Client: The target is the bacterial PanD regulatory factor: MDITIVQAKPVDAEDILLLQQMAYQSEALLYQDDSIPALQQTLESLRAQFTNTLLLKASLAEGRIVGSVRGHVVGNTCHVGRLIVHPNFQRRGIGSDLLNALERQFPDITRFELFTGHKSAGNLRLYRRHGYQEYRREPIHAGLTMIYLEKHQTRT

The starting nanobody is: QVQLVESGGGLVQAGGSLRLSCAASGFTVSSYLNYWYRQAPGKEREWVAAILPNSDRTRYADSVKGRFTISRDNAKNTVYLQMNSLKPEDTAVYYCNVADPDAFYPNEYYWGQGTQVTVSA

In silico complex, binder last:
């Protein structure tokens, strides 16, 4: 199965939002909360986000988007988020490839930062394998502690 | 800048009612997820209620369903929690909280300072 990772364009926004809603269903179930922020983003706001945020898409040969990731730079930090892979295409290295591709877009950035819920074991394992280290925890409520991870890099 | 100010807490007898208010500034409440949480002494913070962006859709913890109602007044940029049939176990500091559905970086949650609710037997 051939996967192509390239920068997404605003025309991809609807497909990416549908993928986001689908991919976050397992998070909603895991935390017993279908009101999580990732499920509430609108198409209009996602389209607007392209102006200050790099979005990558992972596509099948026929053009179907099966993965995406976002990076937003503030100062010397790239905030990484919304790393999503279609449920039927998980555990095939697509998430890893998306994360690597995103980081390569920012060779001058000295810090990458992201977060995930404490019960998201697959996400935590992926980020740790990519050199991210936990630097902060934030209890949100009894069922959710937010884990913040960072990765430092030497400018290239 | 985002600020949230809770008010309306106090002492009330079991079976009584209170209405909490969360006045917001620096953003429009209708565009955000709006939550109420509570924390009793010695316990972890627990979720109570949510009202979803750009809608009247609401969610409640099982412990408060049928007794509490979350609502929003967009003209006043304020979120409310109407608490009826109060029980001593509802005694807690109540926090309003908002989340920006578009943000995916740290501190996407904004918290108020909380308001005390005490329910006497």
């Amino acid at each position: 199965m051939d996967i192509t990772i390239v920068q997404a364009k605003p025309v991809d926004a609807e497909d990416i939002l549908l993928l986001q809603q689908m991919a976050y269903q397992s998070e909603a179930l895991l935390y017993q909360d279908d009101s999580i922020p990732a499920l509430q983003q609108t198409l209009e706001s996602l389209r607007a986000q392209f102006t200050n945020t790099l979005l990558l898409k992972a596509s099948l040969a026929e053009g179907r988007i099966v993965g995406s990731v976002r990076g937003h730079v503030v100062g010397n930090t790239c905030h990484v988020g919304r790393l999503i892979v279609h449920p039927n295409f998980q555990r095939r290295g697509i998430g890893s490839d998306l994360l690597n591709a995103l980081e390569r877009q920012f060779p001058d950035i000295t810090r990458f930062e992201l977060f995930t819920g404490h019960k998201s074991a697959g996400n935590l394992r992926l980020y740790r394998r990519h050199g991210y280290q936990e630097y902060r925890r934030e209890p949100i409520h009894a069922g959710l502690t937010m884990i913040y991870l960072e990765k430092h890099q030497t400018r290239t | 800048q985002v600020q949230l100010v809770e008010s309306g807490g106090g002492l009330v007898q079991a079976g009584g009612s209170l209405r909490l208010s969360c006045a917001a500034s620096g953003f429009t409440v209708s565009s955000y997820l709006n939550y109420w949480y509570r924390q009793a002494p010695g316990k972890e913070r627990e979720w109570v209620a949510a009202i979803l962006p750009n809608s009247d859709r609401t969610r409640y913890a099982d412990s408060v369903k049928g007794r509490f109602t979350i609502s929003r007044d967009n003209a006043k940029n304020t979120v409310y929690l109407q608490m009826n049939s109060l029980k001593p176990e509802d005694t807690a500091v109540y926090y309003c909280n908002v989340a920006d559905p578009d943000a995916f970086y740290p501190n996407e949650y904004y918290w108020g300072q909380g308001t005390q609710v005490t329910v006497s037997a």

Consultant: All structures here are computed, and each mutation's effect is inferred from how a model judges the interface, not from measurement.

Client: Numbering each chain sequentially, what does P101Y in the binder's CDR3 do?

Consultant: It is predicted to bind worse. Pro101 rests against the target's Pro37 and Gln40, and its backbone hydrogen-bonds to target Arg82. With tyrosine there, the model finds no reliable placement for the binder. Proline's compact, rigid ring may help shape the loop.

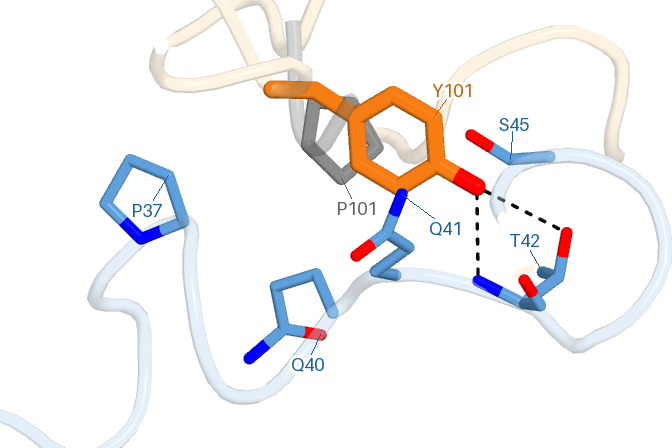
P101Y near target Pro37, Gln40 and Gln41, with the old side chain gray, the new one orange and target residues blue. Here and below, any dashes link polar atoms that lie close in one sampled model; the text goes by what most predictions agree on, which may be fewer bonds.

Client: What about P106D, further along CDR3?

Consultant: Predicted binding is worse. Pro106 lies against the target's Glu113 and Tyr148, whereas the aspartate candidate has no dependable pose. Losing the ring could loosen the loop, and a negative charge beside that glutamate may add to the cost.

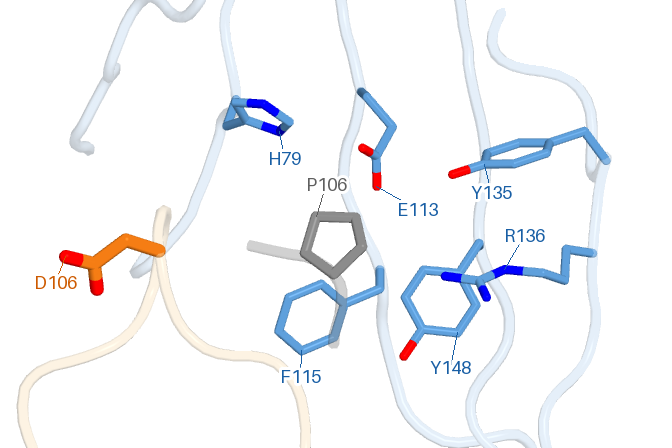
P106D laid onto the earlier pose, near target Glu113 and Tyr148.

Client: And R59E in CDR2?

Consultant: This candidate is expected to bind worse. Arg59 forms a salt bridge with the target's Asp34. Glutamate would turn that attraction into repulsion, a likely reason the model can no longer place the binder with confidence.

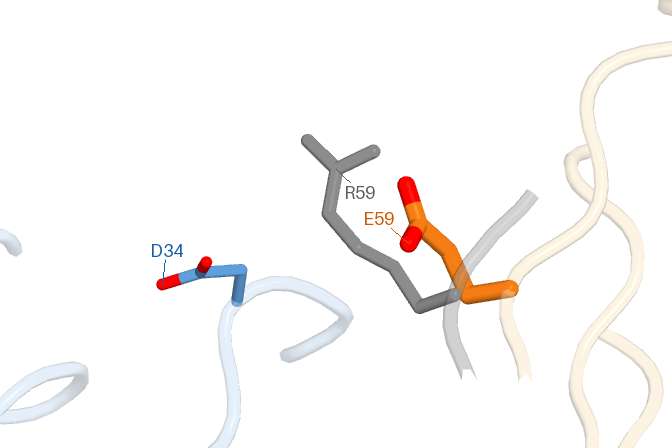
R59E beside target Asp34.

Client: How does L33F/F104M fare, changing CDR1 and CDR3 together?

Consultant: The pair is predicted to bind worse. Leu33 touches the target's Ser35, Pro37 and Gln40, while Phe104 nestles among its Thr53, Arg70, His72, His79, Val80 and Gly81. One site gains bulk and the other trades a ring for a flexible chain. No trustworthy pose emerges, and neither mutation can be blamed individually.

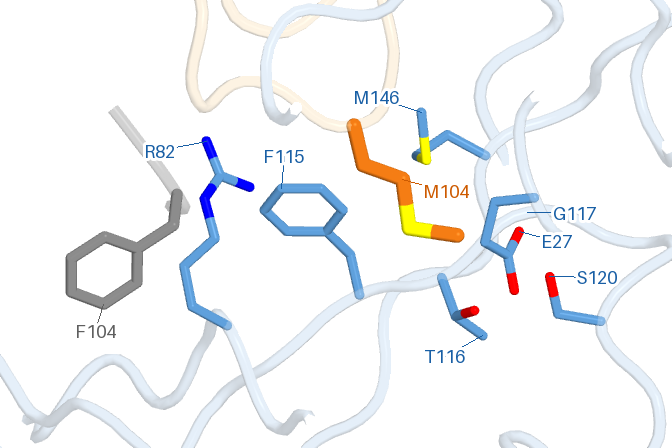
F104M laid onto the earlier pose, near target Arg82, Phe115 and Met146.

Client: What if the neighboring CDR3 aromatics trade places, F104Y/Y105F?

Consultant: The swap is modelled as binding worse. Tyr105 ordinarily leans on the target's His72 and His79, next to Phe104. Moving the hydroxyl from one ring to the other leaves the binder's placement uncertain, and this pair cannot show which position objects.

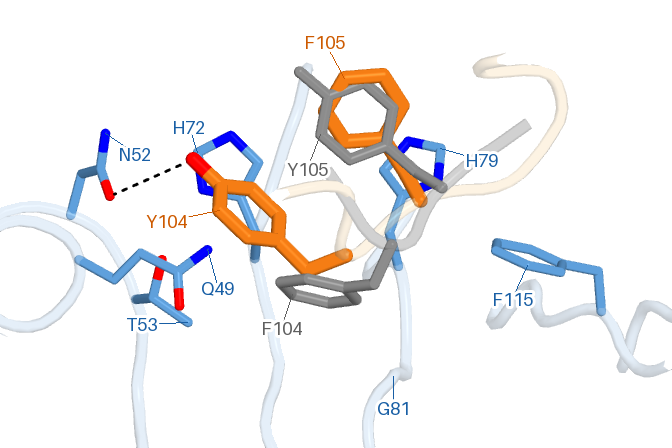
F104Y/Y105F near target Thr53, His72 and His79.

Client: And F104Y alone?

Consultant: It too is predicted to bind worse, without a settled pose, so this mutation is harmful even with Tyr105 intact. Phe104 already fits closely around the target's His79, Val80 and Gly81. An added hydroxyl may lack room or a hydrogen-bond partner.

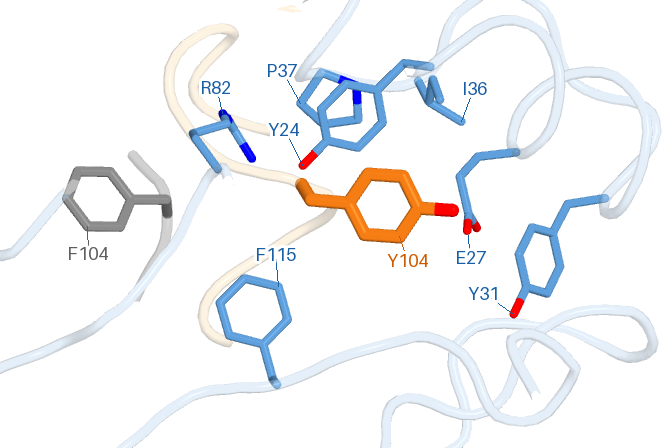
F104Y laid onto the earlier pose, near target Tyr24, Glu27 and Arg82.

Client: What happens with Y35Q in CDR1?

Consultant: The prediction is for worse binding. The binder's Tyr35 hydrogen-bonds to the backbone of the target's Ser35. Glutamine can also make such bonds, but it is shorter and more flexible and may not reach. Its candidate has no convincing pose.

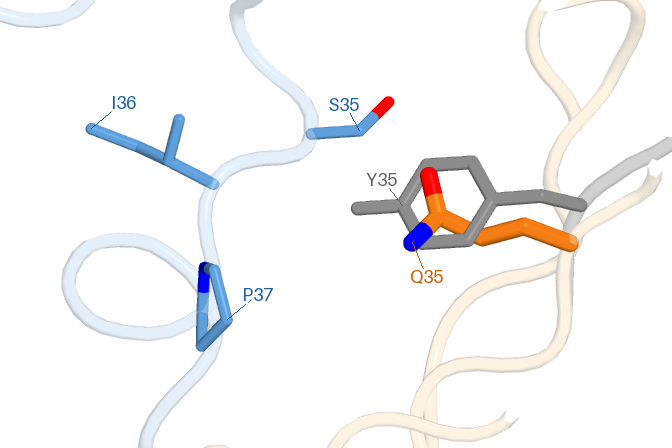
Y35Q near target Ser35, Ile36 and Pro37.

Client: Back in CDR3, what does D102Y do?

Consultant: It is predicted to bind worse. Asp102 hydrogen-bonds to the target's Gln41 and Ser45, and through its backbone to target Gln49. A small carboxylate suits that polar spot, and a large ring probably cannot reproduce its geometry. The resulting pose is too uncertain to read.

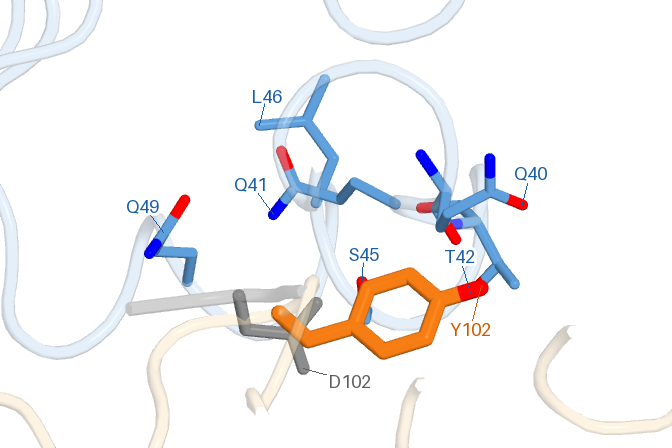
D102Y laid onto the earlier pose, near target Gln41, Ser45 and Gln49.

Client: How about D100E, which keeps the charge in the same loop?

Consultant: Computed binding is worse, with no reliable placement. Asp100 only grazes the target's Pro37, so its contacts do not explain the result. The shorter side chain might support the loop's own shape.

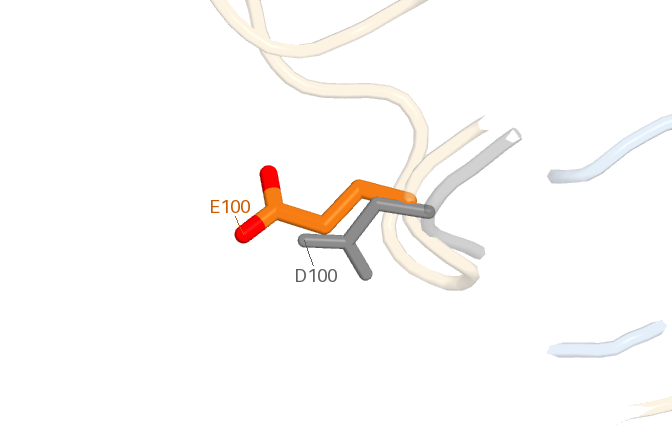
D100E, with no target residue close enough to draw.

Client: What does F104L give?

Consultant: It is predicted to bind better and becomes the running best. Leucine touches the target's Arg70 and Gly81, a smaller footprint than phenylalanine's. The binder's Pro101 and Asp102 now press against target Gln41, although its Tyr35 and Ala103 lose their hydrogen bonds to target Ser35 and Arg82, respectively. A compact, branched hydrophobic residue may let the loop seat more comfortably.

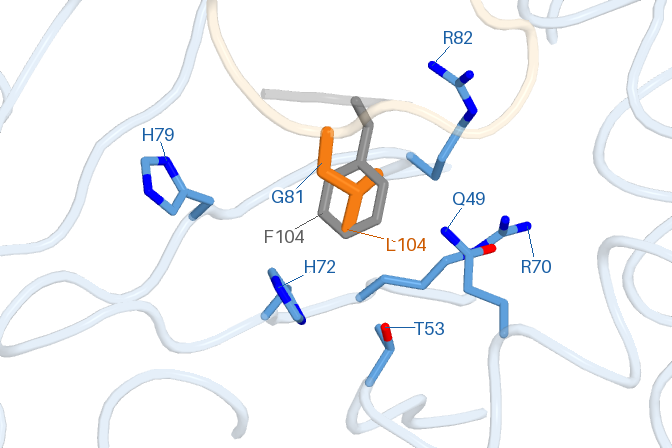
F104L near target Arg70, His79 and Gly81.

Client: With Leu104 in place, what about P106L?

Consultant: This candidate is expected to bind worse than the running best. Proline's contacts with the target's Glu113 and Tyr148 give way to an unresolved pose. Since both charged aspartate and nonpolar leucine do poorly here, proline's shape or backbone constraint is probably what matters.

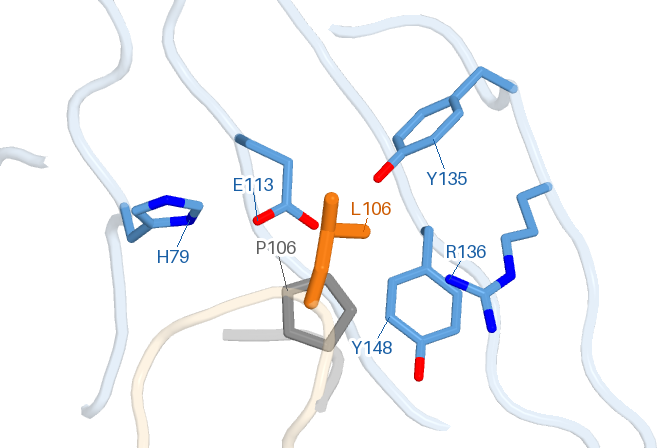
P106L near target Glu113, Tyr135 and Tyr148.

Client: And Y105W/Y109F, both in CDR3?

Consultant: Together they are predicted to bind better, and both join Leu104 in the running best. Trp105 keeps tyrosine's contacts with the target's His72 and His79, perhaps covering them better with its broader ring. Phe109 still touches target Ile140 but exchanges Met146 for Glu138. The binder's framework Arg45 gains a hydrogen bond to the backbone of target Pro139, while the packing of its Pro101 and Asp102 against target Gln41 lapses. The credit cannot be divided between the mutations.

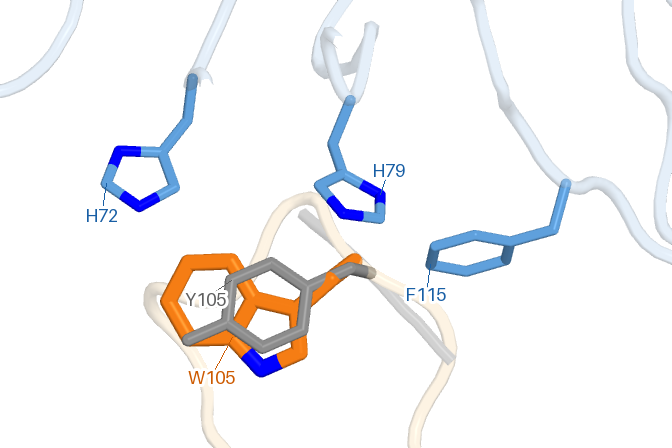
Y105W near target His72, His79 and Phe115.

Client: What about A103S/L104F, which restores the CDR3 phenylalanine?

Consultant: Predicted binding is worse. Ala103 only brushes the target's Arg82, whereas Ser103 makes a backbone hydrogen bond to it. Phe104 retains leucine's contacts with target Arg70, Gly71, His79 and Gly81 and adds Thr53, His72, Val80 and Arg82. More contact evidently need not help. This agrees with the earlier preference for leucine, though the serine may contribute.

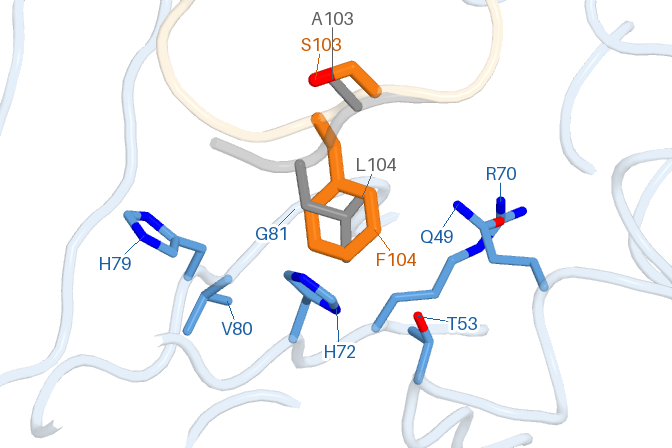
A103S/L104F near target Thr53, Arg70, His72 and His79.

Client: How does L52I/P101R do, in CDR2 and CDR3?

Consultant: It is predicted to bind far worse. Ile52 keeps leucine's contact with the target's Gln40 but loses target Ser35. Arg101 preserves proline's Gln40 contact and backbone bond to target Arg82, adding target Pro37, Gln41 and a hydrogen bond to the Gln40 backbone. Elsewhere, the binder's Leu33 leaves target Ser35, its Pro53 leaves target Gln40, and its Arg45 loses a bond to the target's Ile140 backbone. A long side chain at 101 may displace its neighbors, which would fit P101Y, but L52I could share the blame.

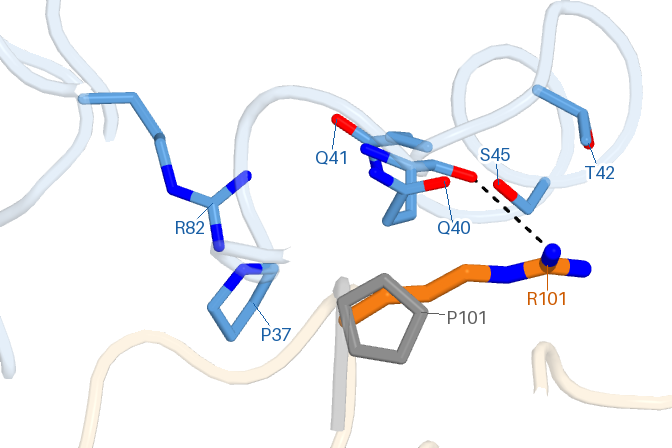
P101R near target Pro37, Gln40, Gln41 and Arg82.

Client: What does L33V do in CDR1?

Consultant: It is predicted to bind better and is carried into the running best. Valine gives up leucine's contacts with the target's Ser35 and Pro37 and keeps Gln40. The binder's Ala99 now meets target Pro37, and its Pro101 regains target Gln41. Trimming this side chain may allow CDR3 to settle closer.

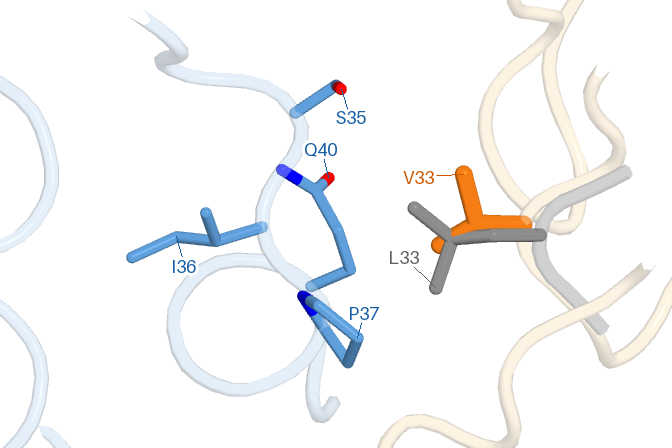
L33V near target Ser35, Pro37 and Gln40.

Client: And N107D in CDR3?

Consultant: The candidate is modelled as binding worse. Asn107 just skims the target's Tyr148, and aspartate holds no lasting contact. The binder's Trp105 shifts from target His72 to Phe115, and its Phe109 picks up target Met146. The new charge may rearrange the loop, though the contacts give no clear cause.

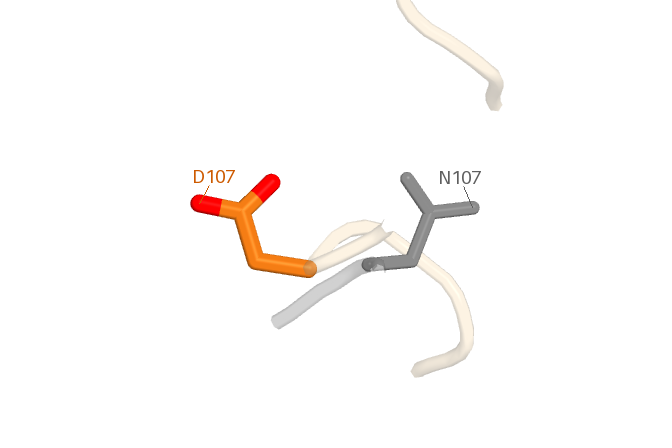
N107D, with no target residue within drawing distance.

Client: Which design comes out best overall?

Consultant: The one carrying L33V/F104L/Y105W/Y109F. It is predicted to bind far better than the start, with moderate confidence in the modelled interface.

Its sequence is: QVQLVESGGGLVQAGGSLRLSCAASGFTVSSYVNYWYRQAPGKEREWVAAILPNSDRTRYADSVKGRFTISRDNAKNTVYLQMNSLKPEDTAVYYCNVADPDALWPNEFYWGQGTQVTVSA

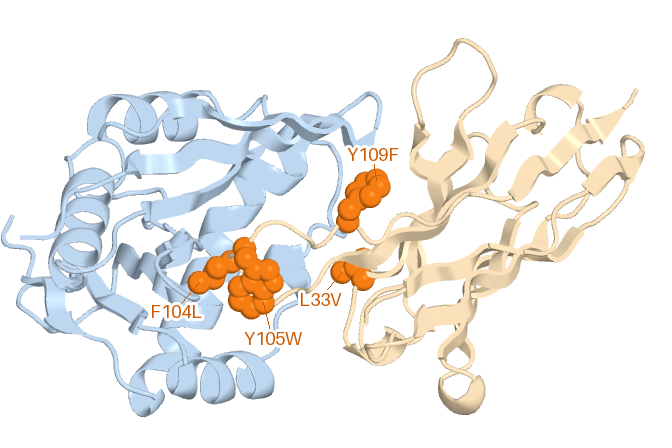
The whole final complex, with the target pale blue, the binder pale orange and side chains that differ from the start as orange spheres.

Client: So what does this target want from a binder?

Consultant: The predictions favor a precisely shaped CDR3. That means proline at 101 and 106, aspartate at 102 for the target's Gln41 and Ser45, and a compact hydrophobic leucine at 104 against its Arg70 and Gly81. An aromatic at 105 covers the target's His72 and His79, with tryptophan favored at least when paired with the binder's Phe109.

Around that loop, they favor a small valine at 33, a tyrosine at 35 whose bond to the target's Ser35 backbone is present again in the final design, and a positive Arg59 facing target Asp34. The binder's Leu52 and Pro53 flank target Gln40, while its framework Tyr37, Glu44, Arg45 and Trp47 hold the target's stretch from Pro139 to Ala142.

They disfavor replacing either CDR3 proline, reversing the charge at 59, and putting tyrosine at 102 or 104. Even mild changes to the binder's Asp100 and Asn107 are predicted to cost binding, although these residues hardly meet the target. Here, the predictions favor a good fit over added bulk or extra contacts.